# Reshaping a minibinder against a Roadblock/LAMTOR2 domain

The target was a bacterial Roadblock/LAMTOR2 domain-containing protein.

Target sequence: MLPEALLDRIFQLSPRVRYAAVRVGTQLWVRQREGIANASAAETDRFEELLVNPALLTLVTQRGAIDCGGARCLLVRYGQCFQFVRAWADGHVSVALDPAADVIGLAGQLDGLLEGMAS

Starting binder sequence: GLSREERLQIGYDIAEDVMKKLKKEVLSGKLSDKEIEEAEALFTLAAMAIVYVQMKQAGIDASKKLEFILSYVADSGTEKNKEFLNEFLKAVDQ

In silico complex, binder last:
């Protein structure tokens, strides 16, 4: 499935999705919901998706491989949002959620969606 | 020579400086795709090195983390990762 179509599906899961990114190799597709407060800048998004999120995933993958049955996803509470991050294909998917979102429920929906869409 | 705490601080500073430089380079928008891949690998390695230092500072067994670091460098194989690892380990494992 094309990254643009995956982004469509992610935004259809909930009006609480603020932003999503799909990274495959060095390519990055980013979409942000219009009119949201405290929207991030494009260069900040590049820093986050190209450096920060891959480093975080590497760290948790190494920890999970020891005795936790592997890593599934990350959920990070920032001051302005929850961020879901999960490895997918040869990259990752990142989704920023409004703090009022049903984060655990949406994480399950995101896992199901991403398992159905092997790169 | 240097104390254990001083050696750990030098290692931390080496890794942190690398991460700051790479952030700056990626934000510049001037890197090629290959350079972005190399920056990701080095940034990740430097982050792993910071965790290793923090574990040693806390008195937590860091041997598994060191194994992950060595394996990561062997798998990536870039010259920048090898150079960083050499400089880092010389600082922390005196």
């Amino acid at each position: 499935m094309l990254p643009e179509a995956l982004l469509d599906r992610i935004f259809q899961l909930s009006p609480r999705v603020r932003y999503a990114a799909v990274r495959v190799g060095t390519q990055l597709w980013v979409r942000q919901r219009e009119g949201i407060a405290n929207a991030s800048a494009a260069e900040t998004d590049r820093f986050e998706e190209l450096l920060v999120n891959p480093a975080l995933l590497t760290l948790v993958t190494q920890r999970g491989a020891i005795d936790c049955g592997g890593a599934r996803c990350l959920l990070v509470r920032y001051g302005q949002c929850f961020q879901f991050v999960r490895a997918w294909a040869d990259g990752h998917v990142s989704v920023a959620l409004d703090p009022a979102a049903d984060v655990i429920g949406l994480a399950g929906q995101l896992d199901g969606l991403l398992e159905g869409m092997a790169s | 020579g240097l104390s254990r705490e001083e050696r750990l601080q030098i290692g931390y500073d080496i890794a942190e400086d690398v991460m700051k430089k790479l952030k700056k380079e990626v934000l510049s928008g001037k890197l090629s795709d290959k350079e972005i891949e190399e920056a990701e690998a080095l940034f990740t390695l430097a982050a792993m090195a910071i965790v290793y230092v923090q574990m040693k500072q806390a008195g937590i067994d860091a041997s598994k983390k060191l194994e992950f670091i060595l394996s990561y460098v062997a798998d990536s194989g870039t010259e920048k990762n090898k150079e960083f690892l050499n400089e880092f380990l010389k600082a922390v494992d005196q």

All structures and binding outcomes here were estimated by computation, and none was measured.

## Mutant 1

Lys65Glu reversed a charge in helix 3 of the starting binder, the first template, which had no reliable placement on the target. The predicted verdict was essentially unchanged binding, and the template stayed. Glu65 found no consistent partner, which suggested that this charge alone mattered little.

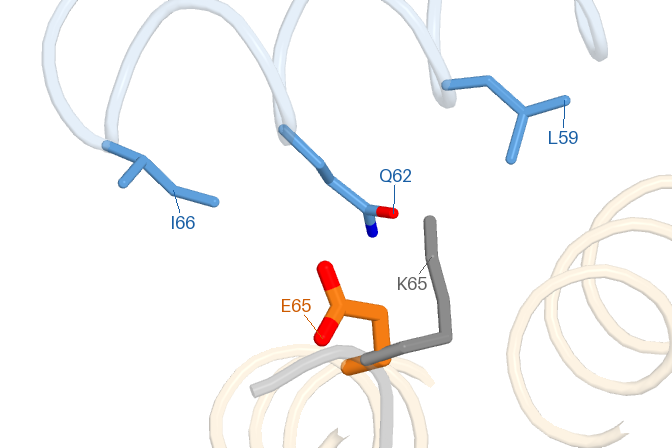
Lys65Glu near target Leu59, Gln62 and Ile66, with the old side chain gray, the new one orange and target residues blue. The close-ups each come from a single predicted structure, whose polar contacts are dashed; some don't hold up in repeat predictions, and the text doesn't count them.

## Mutant 2

Ile36Phe added an aromatic ring to binder helix 2, while Phe68Leu removed one from helix 3. Neither old residue had dependable contacts. Predicted affinity decreased relative to the template, and both replacements were dropped. The binding mode remained uncertain, so contacts offered no explanation.

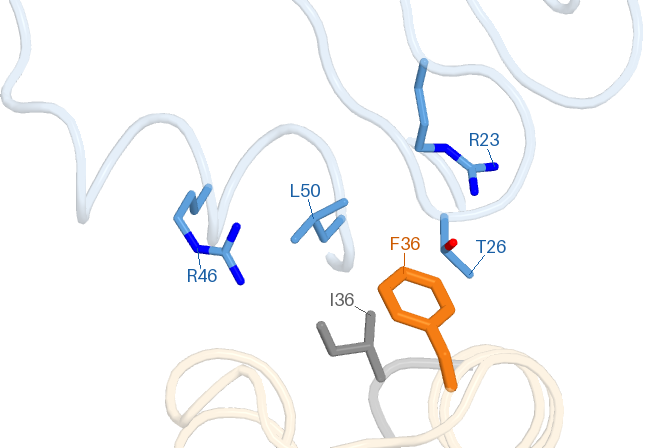
Ile36Phe near target Arg23, Thr26, Arg46 and Leu50.

## Mutant 3

Ala39Asn and Phe43Leu changed two helix 2 residues whose partners were likewise undefined. The predicted outcome was a loss of affinity, and the template stood. No clear docking emerged. Added polarity or reduced hydrophobic surface could have been responsible.

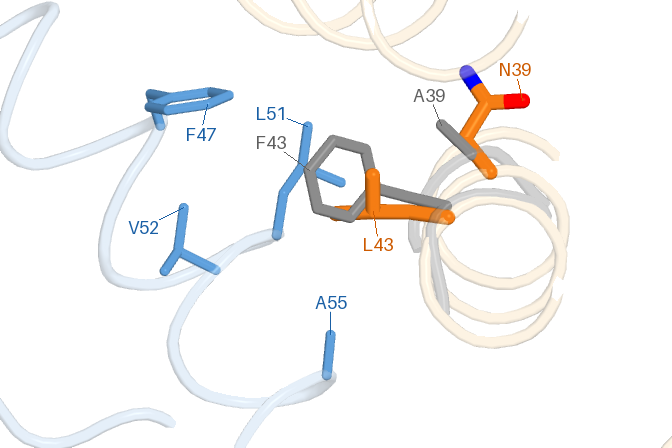
Phe43Leu and Ala39Asn near target Phe47, Leu51, Val52 and Ala55.

## Mutant 4

Phe43Tyr added a hydroxyl to the same helix 2 ring, still without assigned contacts. The computed verdict was improved binding, and this mutant became the template. The binder now adopted a defined position, with Tyr43 against target Phe47, Leu51 and Ala55. An aromatic ring plausibly suited this hydrophobic patch, but no hydrogen bond to the target appeared to explain the advantage over phenylalanine.

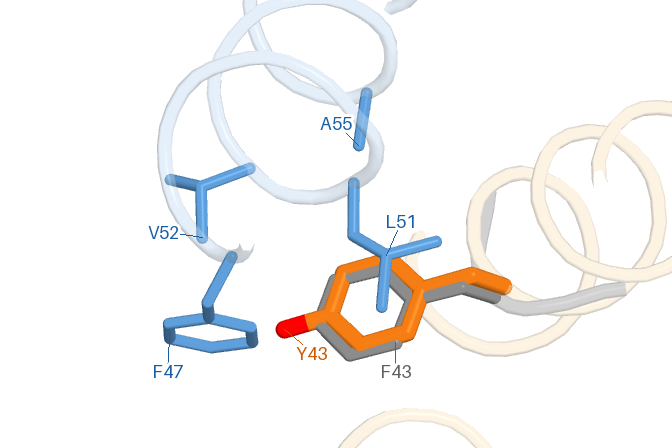
Phe43Tyr beside target Phe47, Leu51, Val52 and Ala55.

## Mutant 5

Lys23His, Ile36Leu, Thr44His and Phe68Val spanned three binder helices. Lys23 had rested on target Phe47, Ile36 on target Thr26, Thr44 on target Ala55 and Thr58, and Phe68 on target Gln62 and Ile66. Predicted affinity fell far below that of the template, which was retained. The docking became uncertain. Histidine may have crowded the space that threonine had filled, although any of the four replacements could have contributed.

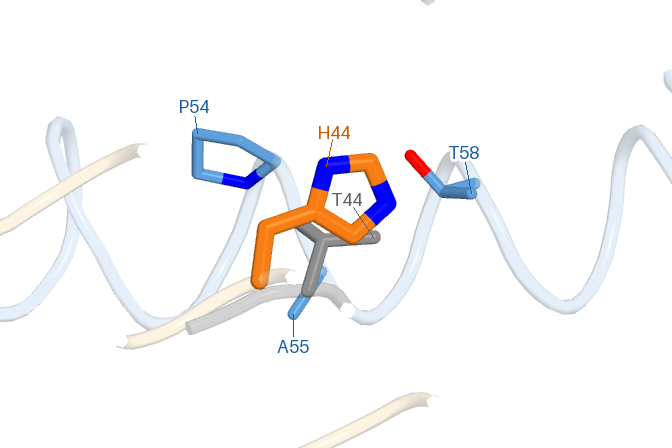
Thr44His beside target Pro54, Ala55 and Thr58.

## Mutant 6

Met48Gln in helix 2 and Lys65Gln in helix 3 altered two neighbors of target Gln62: methionine had packed against it, and lysine had hydrogen-bonded to it. The predicted outcome was no appreciable change in affinity, so the template stayed. Gln48 formed a hydrogen bond to target Gln62, while Gln65 only grazed that residue. One polar contact had apparently been traded for another.

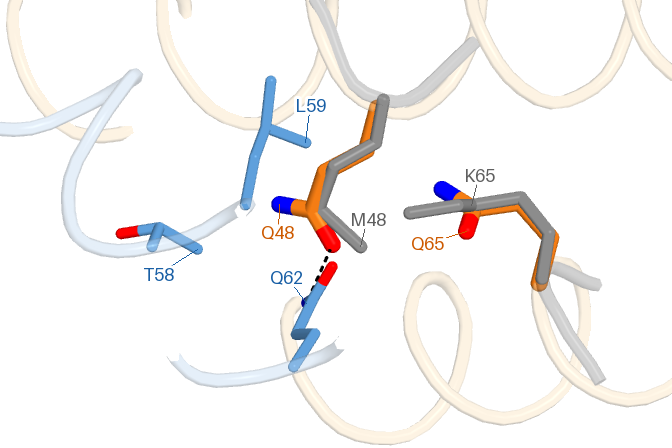
Met48Gln and Lys65Gln with target Thr58, Leu59 and Gln62.

## Mutant 7

Glu40Tyr replaced a helix 2 residue that formed a salt bridge with target Arg23 and lay against target Pro54. The predicted verdict was reduced binding, and the mutant was discarded. It had no dependable binding mode, perhaps because a bulky, rigid ring could not stand in for a flexible polar side chain.

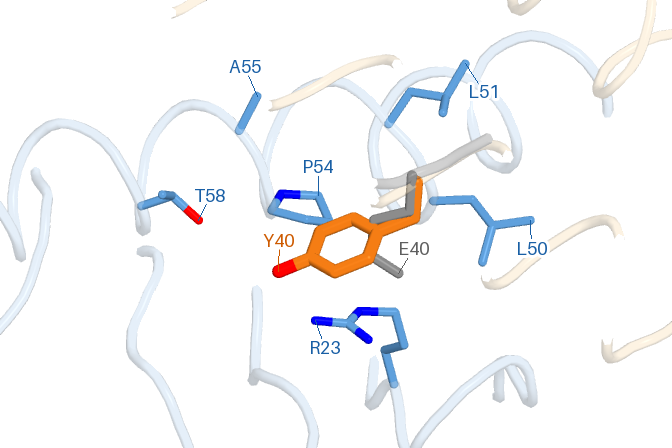
Glu40Tyr among target Arg23, Leu50, Leu51 and Pro54.

## Mutant 8

Lys23Phe and Glu40Val made two charged binder positions hydrophobic. Lys23, in helix 1, had touched target Phe47, and Glu40 had engaged target Arg23 and Pro54. Modelled affinity decreased sharply, and the template was kept. The binder lost its defined placement. Valine offered no polar group and generally favors helices less than glutamate, but its effect could not be separated from that of Phe23.

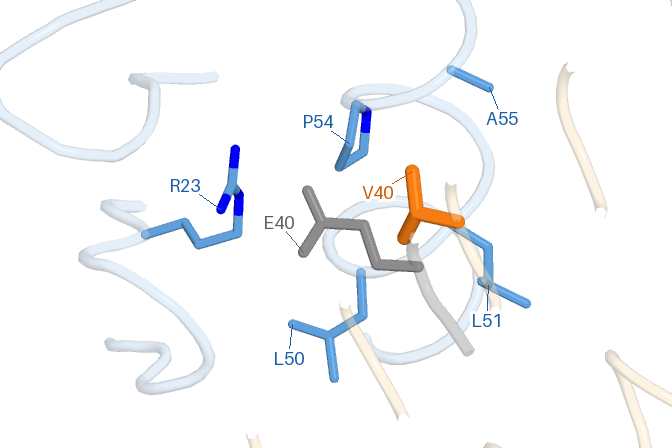
Glu40Val among target Arg23, Leu50, Leu51 and Pro54.

## Mutant 9

Leu27Phe enlarged a helix 1 residue touching target Glu43, and Glu37Lys reversed a helix 2 charge beside target Thr26. The prediction was about the same affinity, and neither replacement was kept. Both contacts persisted. Phe27 also reached target Phe47 and binder Val26 met target Arg46, but binder Val51 left target Leu59. The gains and the loss may have cancelled.

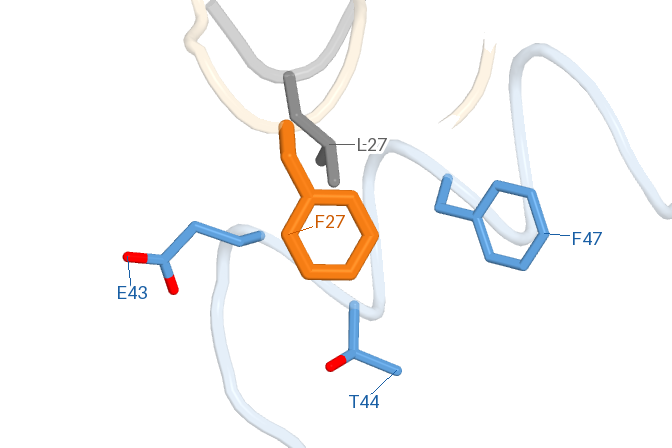
Leu27Phe beside target Glu43, Thr44 and Phe47.

## Mutant 10

Asp33Lys changed a helix 2 residue that packed against and hydrogen-bonded to target Thr26, while Phe68Trp enlarged the ring lying on target Gln62 and Ile66. The computed verdict was reduced binding, leaving the template in place. No reliable complex emerged. The loss of a hydrogen-bond acceptor, the added bulk or both might have been the cause.

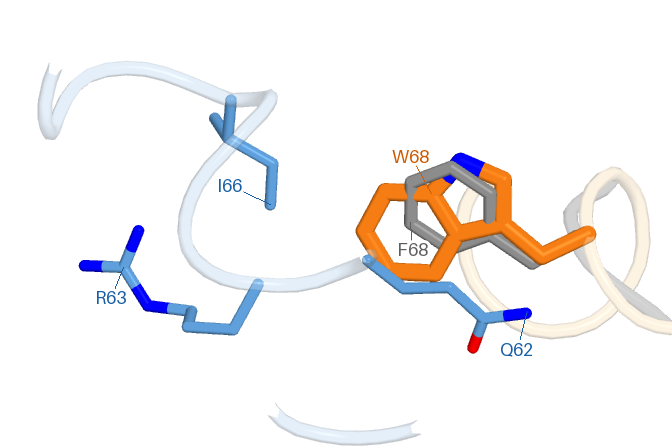
Phe68Trp beside target Gln62, Arg63 and Ile66.

## Mutant 11

Ile36Arg introduced a charge where isoleucine had touched target Thr26, and Tyr72Phe removed the hydroxyl from a helix 3 residue that brushed target Thr58. Predicted affinity decreased, and the pair was dropped. The docking was again unresolved. Repulsion from nearby target Arg46 was one possibility, though the missing hydroxyl could also have mattered.

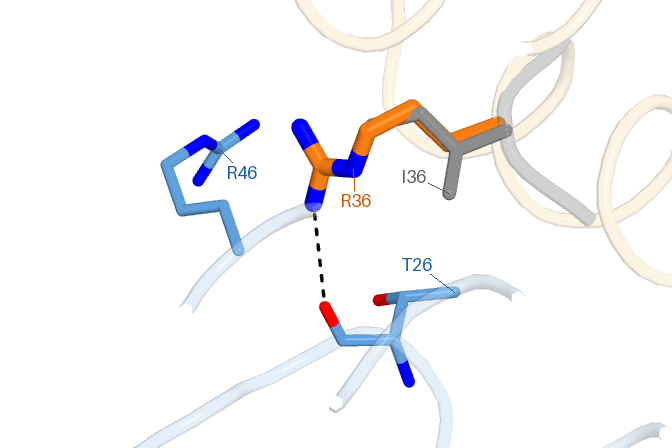
Ile36Arg near target Thr26 and Arg46.

## Mutant 12

Met48Gln and Met55Gln made binder helix 2 more polar. Met48 had leaned on target Gln62, whereas Met55 had no regular partner. The predicted outcome was a gain of affinity, and both replacements entered the template.

Gln48 preserved the packing and added a hydrogen bond to target Gln62, while Gln55 stayed out of steady contact. Pairing two amides was a plausible benefit, and unlike mutant 6 this one retained binder Lys65. An indirect contribution from Gln55 could not be excluded.

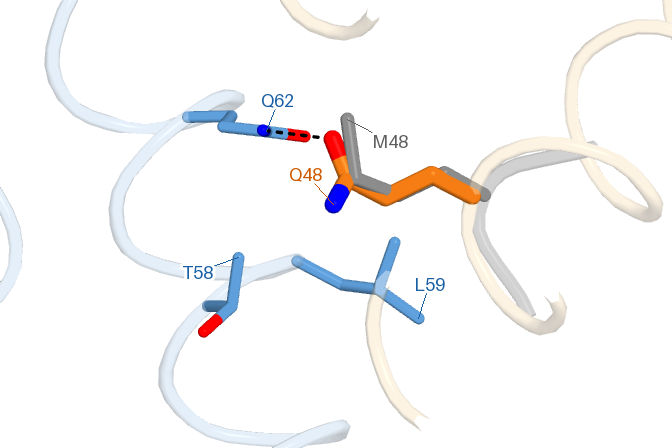
Met48Gln with target Thr58, Leu59 and Gln62.

## Mutant 13

Glu40Tyr, Tyr43His, Lys64Leu and Phe68Trp came together. In helix 2, Glu40 had engaged target Arg23 and Pro54, and Tyr43 had covered target Phe47, Leu51 and Ala55. In helix 3, Lys64 and Phe68 had shared target Ile66, with Phe68 also meeting target Gln62. The predicted verdict was greatly reduced binding, and the template stood. No settled arrangement remained, probably because several contact sites were disturbed at once.

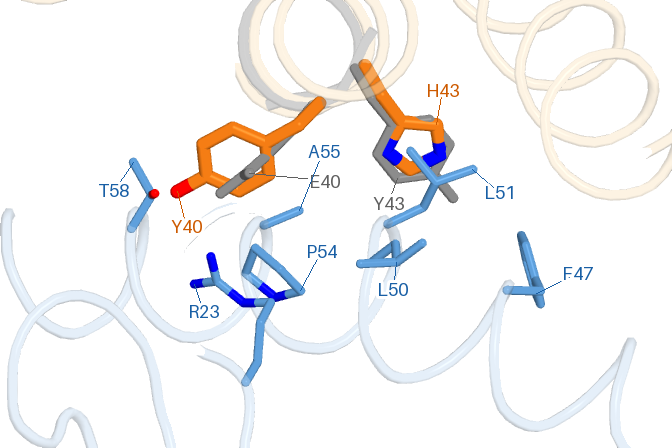
Glu40Tyr and Tyr43His with target Arg23, Phe47, Leu51, Pro54 and Ala55.

## Mutant 14

Ala39Leu enlarged a helix 2 residue that skimmed target Leu51, and Phe68His changed the ring on target Gln62 and Ile66. Predicted affinity roughly matched that of the template, which stayed. Leu39 still made only glancing contact. His68 kept target Gln62 but lost Ile66, while binder Val26 gained target Phe47. A smaller, polar ring thus seemed tolerable at position 68, at least in this pairing.

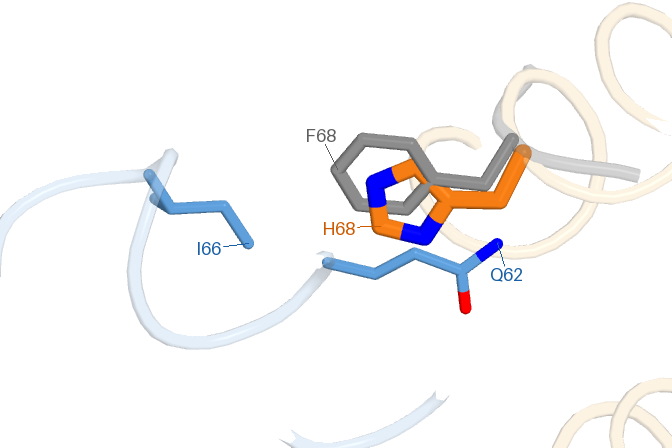
Phe68His beside target Gln62 and Ile66.

## Mutant 15

Tyr43Leu and Gln48Leu removed two features of helix 2: the ring on target Phe47, Leu51 and Ala55, and the amide bonded to target Gln62. The predicted outcome was a large loss of affinity, and both were rejected. The binder could no longer be placed reliably. Leucine presumably lacked the breadth of the ring and could not supply the hydrogen bond, though each replacement's share was unknown.

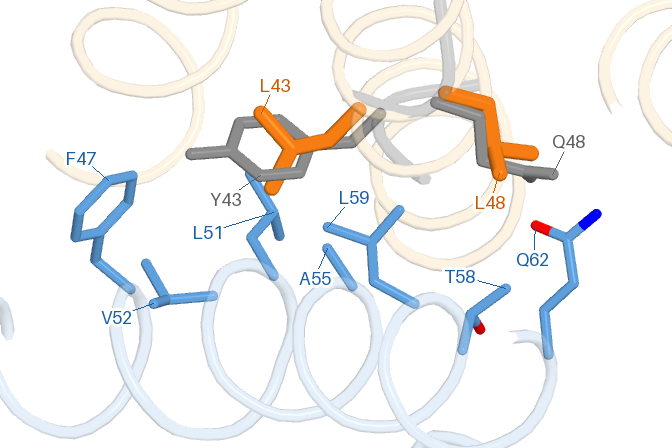
Tyr43Leu and Gln48Leu with target Phe47, Leu51, Ala55, Leu59 and Gln62.

## Mutant 16

Val26Phe enlarged a helix 1 residue nestled against target Leu50 and Leu51. The computed verdict was improved binding, and the mutant became the template. Phe26 held both leucines and also reached target Arg46 and Phe47, so the ring probably helped by covering more of the hydrophobic patch.

Nearby contacts shifted too. Binder Tyr43 gained target Val52, binder Ile36 moved from target Thr26 to Leu50, and binder Asp33 lost its hydrogen bond to target Thr26.

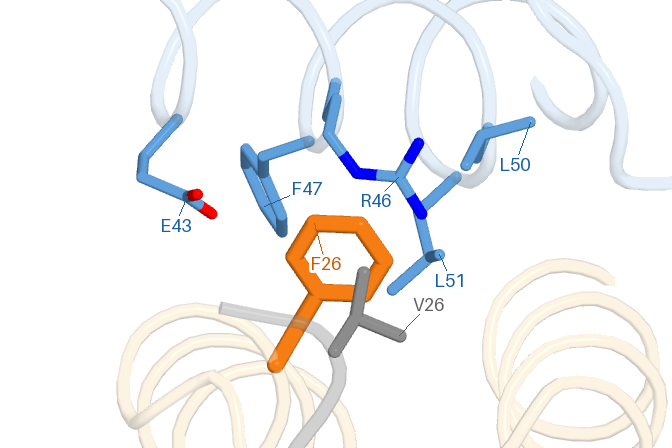
Val26Phe among target Arg46, Phe47, Leu50 and Leu51.

## Mutant 17

Glu40Gln and Gln54Asp in helix 2 were joined by Lys65Gln in helix 3 and Gln94Leu at the binder's C terminus. Glu40 had a salt bridge to target Arg23 and touched target Pro54, Lys65 had a hydrogen bond to target Gln62, and the other two lacked steady partners. Predicted affinity increased relative to the template, and all four were carried forward.

Gln40 now hydrogen-bonded to the backbone of target Leu50. Gln65 only brushed target Gln62, and Asp54 and Leu94 made no lasting contact. Binder Ile36 returned from target Leu50 to Thr26, which binder Glu37 released. An amide can donate a hydrogen bond to a backbone carbonyl, which a carboxylate cannot, so Gln40 offered a plausible explanation, although its effect was not isolated.

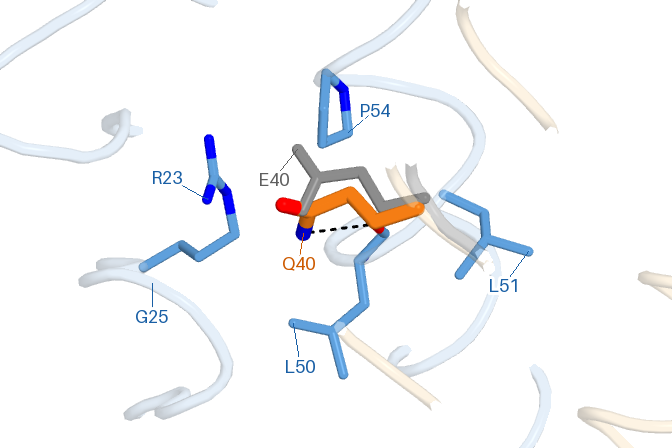
Glu40Gln with target Arg23, Gly25, Leu50 and Pro54.

## Mutant 18

Tyr72Leu removed a helix 3 ring that made only marginal contact with target Thr58. The predicted outcome was a large loss of affinity, and the template was retained. Leu72 had no stable partner. Binder Phe68 gained target Thr58, but binder Gln48 lost both its packing and its hydrogen bond with target Gln62, and binder Lys64 left target Ile66. Tyrosine had probably supported the interface indirectly by holding its neighbors in position.

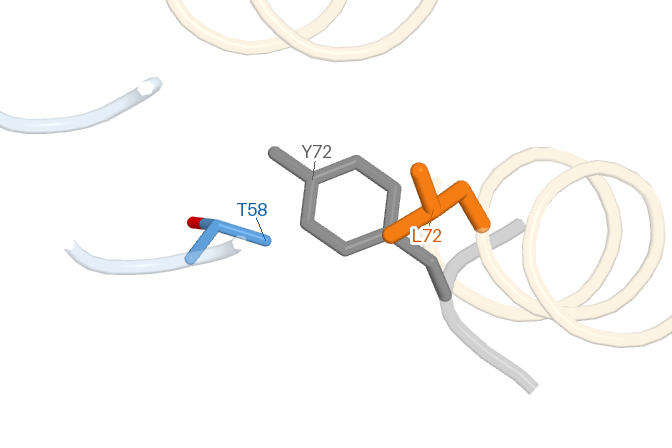
Tyr72Leu near target Thr58.

## Mutant 19

Gln40Asp put a shorter, charged side chain in place of the helix 2 amide bonded to the backbone of target Leu50. The predicted verdict was greatly reduced binding, and the replacement was discarded. Asp40 lay against target Pro54 and binder Glu37 regained target Thr26, but the backbone bond was gone. Aspartate could not donate that bond and was probably too short to reach target Arg23 as glutamate had.

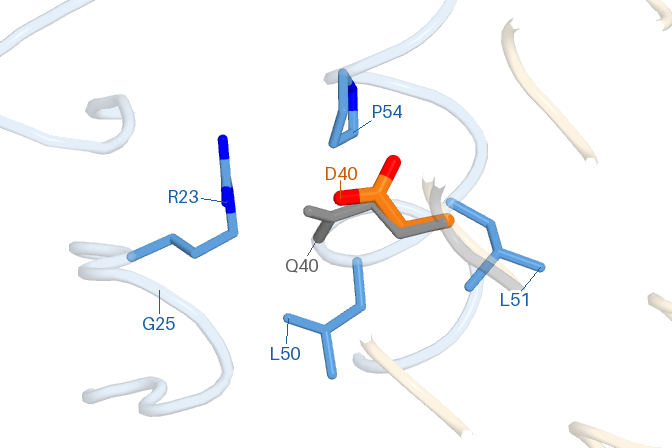
Gln40Asp with target Arg23, Gly25, Leu50 and Pro54.

## The resulting binder

Mutant 17 was the best design overall, with a confidently modelled interface and far better predicted binding than the start. It carried Val26Phe, Glu40Gln, Phe43Tyr, Met48Gln, Gln54Asp, Met55Gln, Lys65Gln and Gln94Leu.

Final binder sequence: GLSREERLQIGYDIAEDVMKKLKKEFLSGKLSDKEIEEAQALYTLAAQAIVYVDQKQAGIDASKQLEFILSYVADSGTEKNKEFLNEFLKAVDL

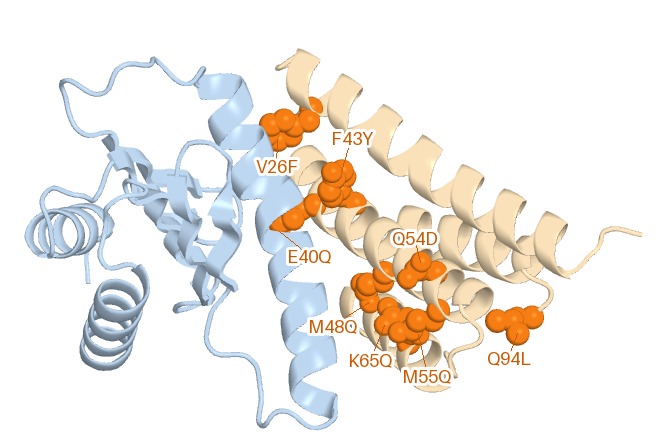
The final complex, with the target pale blue, the binder pale orange and side chains that differ from the start as orange spheres.

## What the predictions favored

The predictions favored aromatic side chains over the target's hydrophobic patch around Phe47, Leu50 and Leu51. Binder Phe26 and Tyr43 had the clearest support, since each improved predicted binding as a single replacement. Glutamines at binder positions 40 and 48 supplied hydrogen bonds to the target's Leu50 backbone and to its Gln62, although both arrived with other changes.

Around this core, the favored binder kept Lys23 on target Phe47, a compact Thr44 against target Ala55 and Thr58, Val51 on target Leu59, and Lys64 and Phe68 on target Ile66. It also kept Tyr72, which mattered far more than its slight contact suggested.

The predictions disfavored aspartate or tyrosine at binder position 40 and leucine at 72. Less certainly, because they appeared only in combinations, they also disfavored valine at 40, leucine or histidine at 43, and aliphatic residues or tryptophan at 68.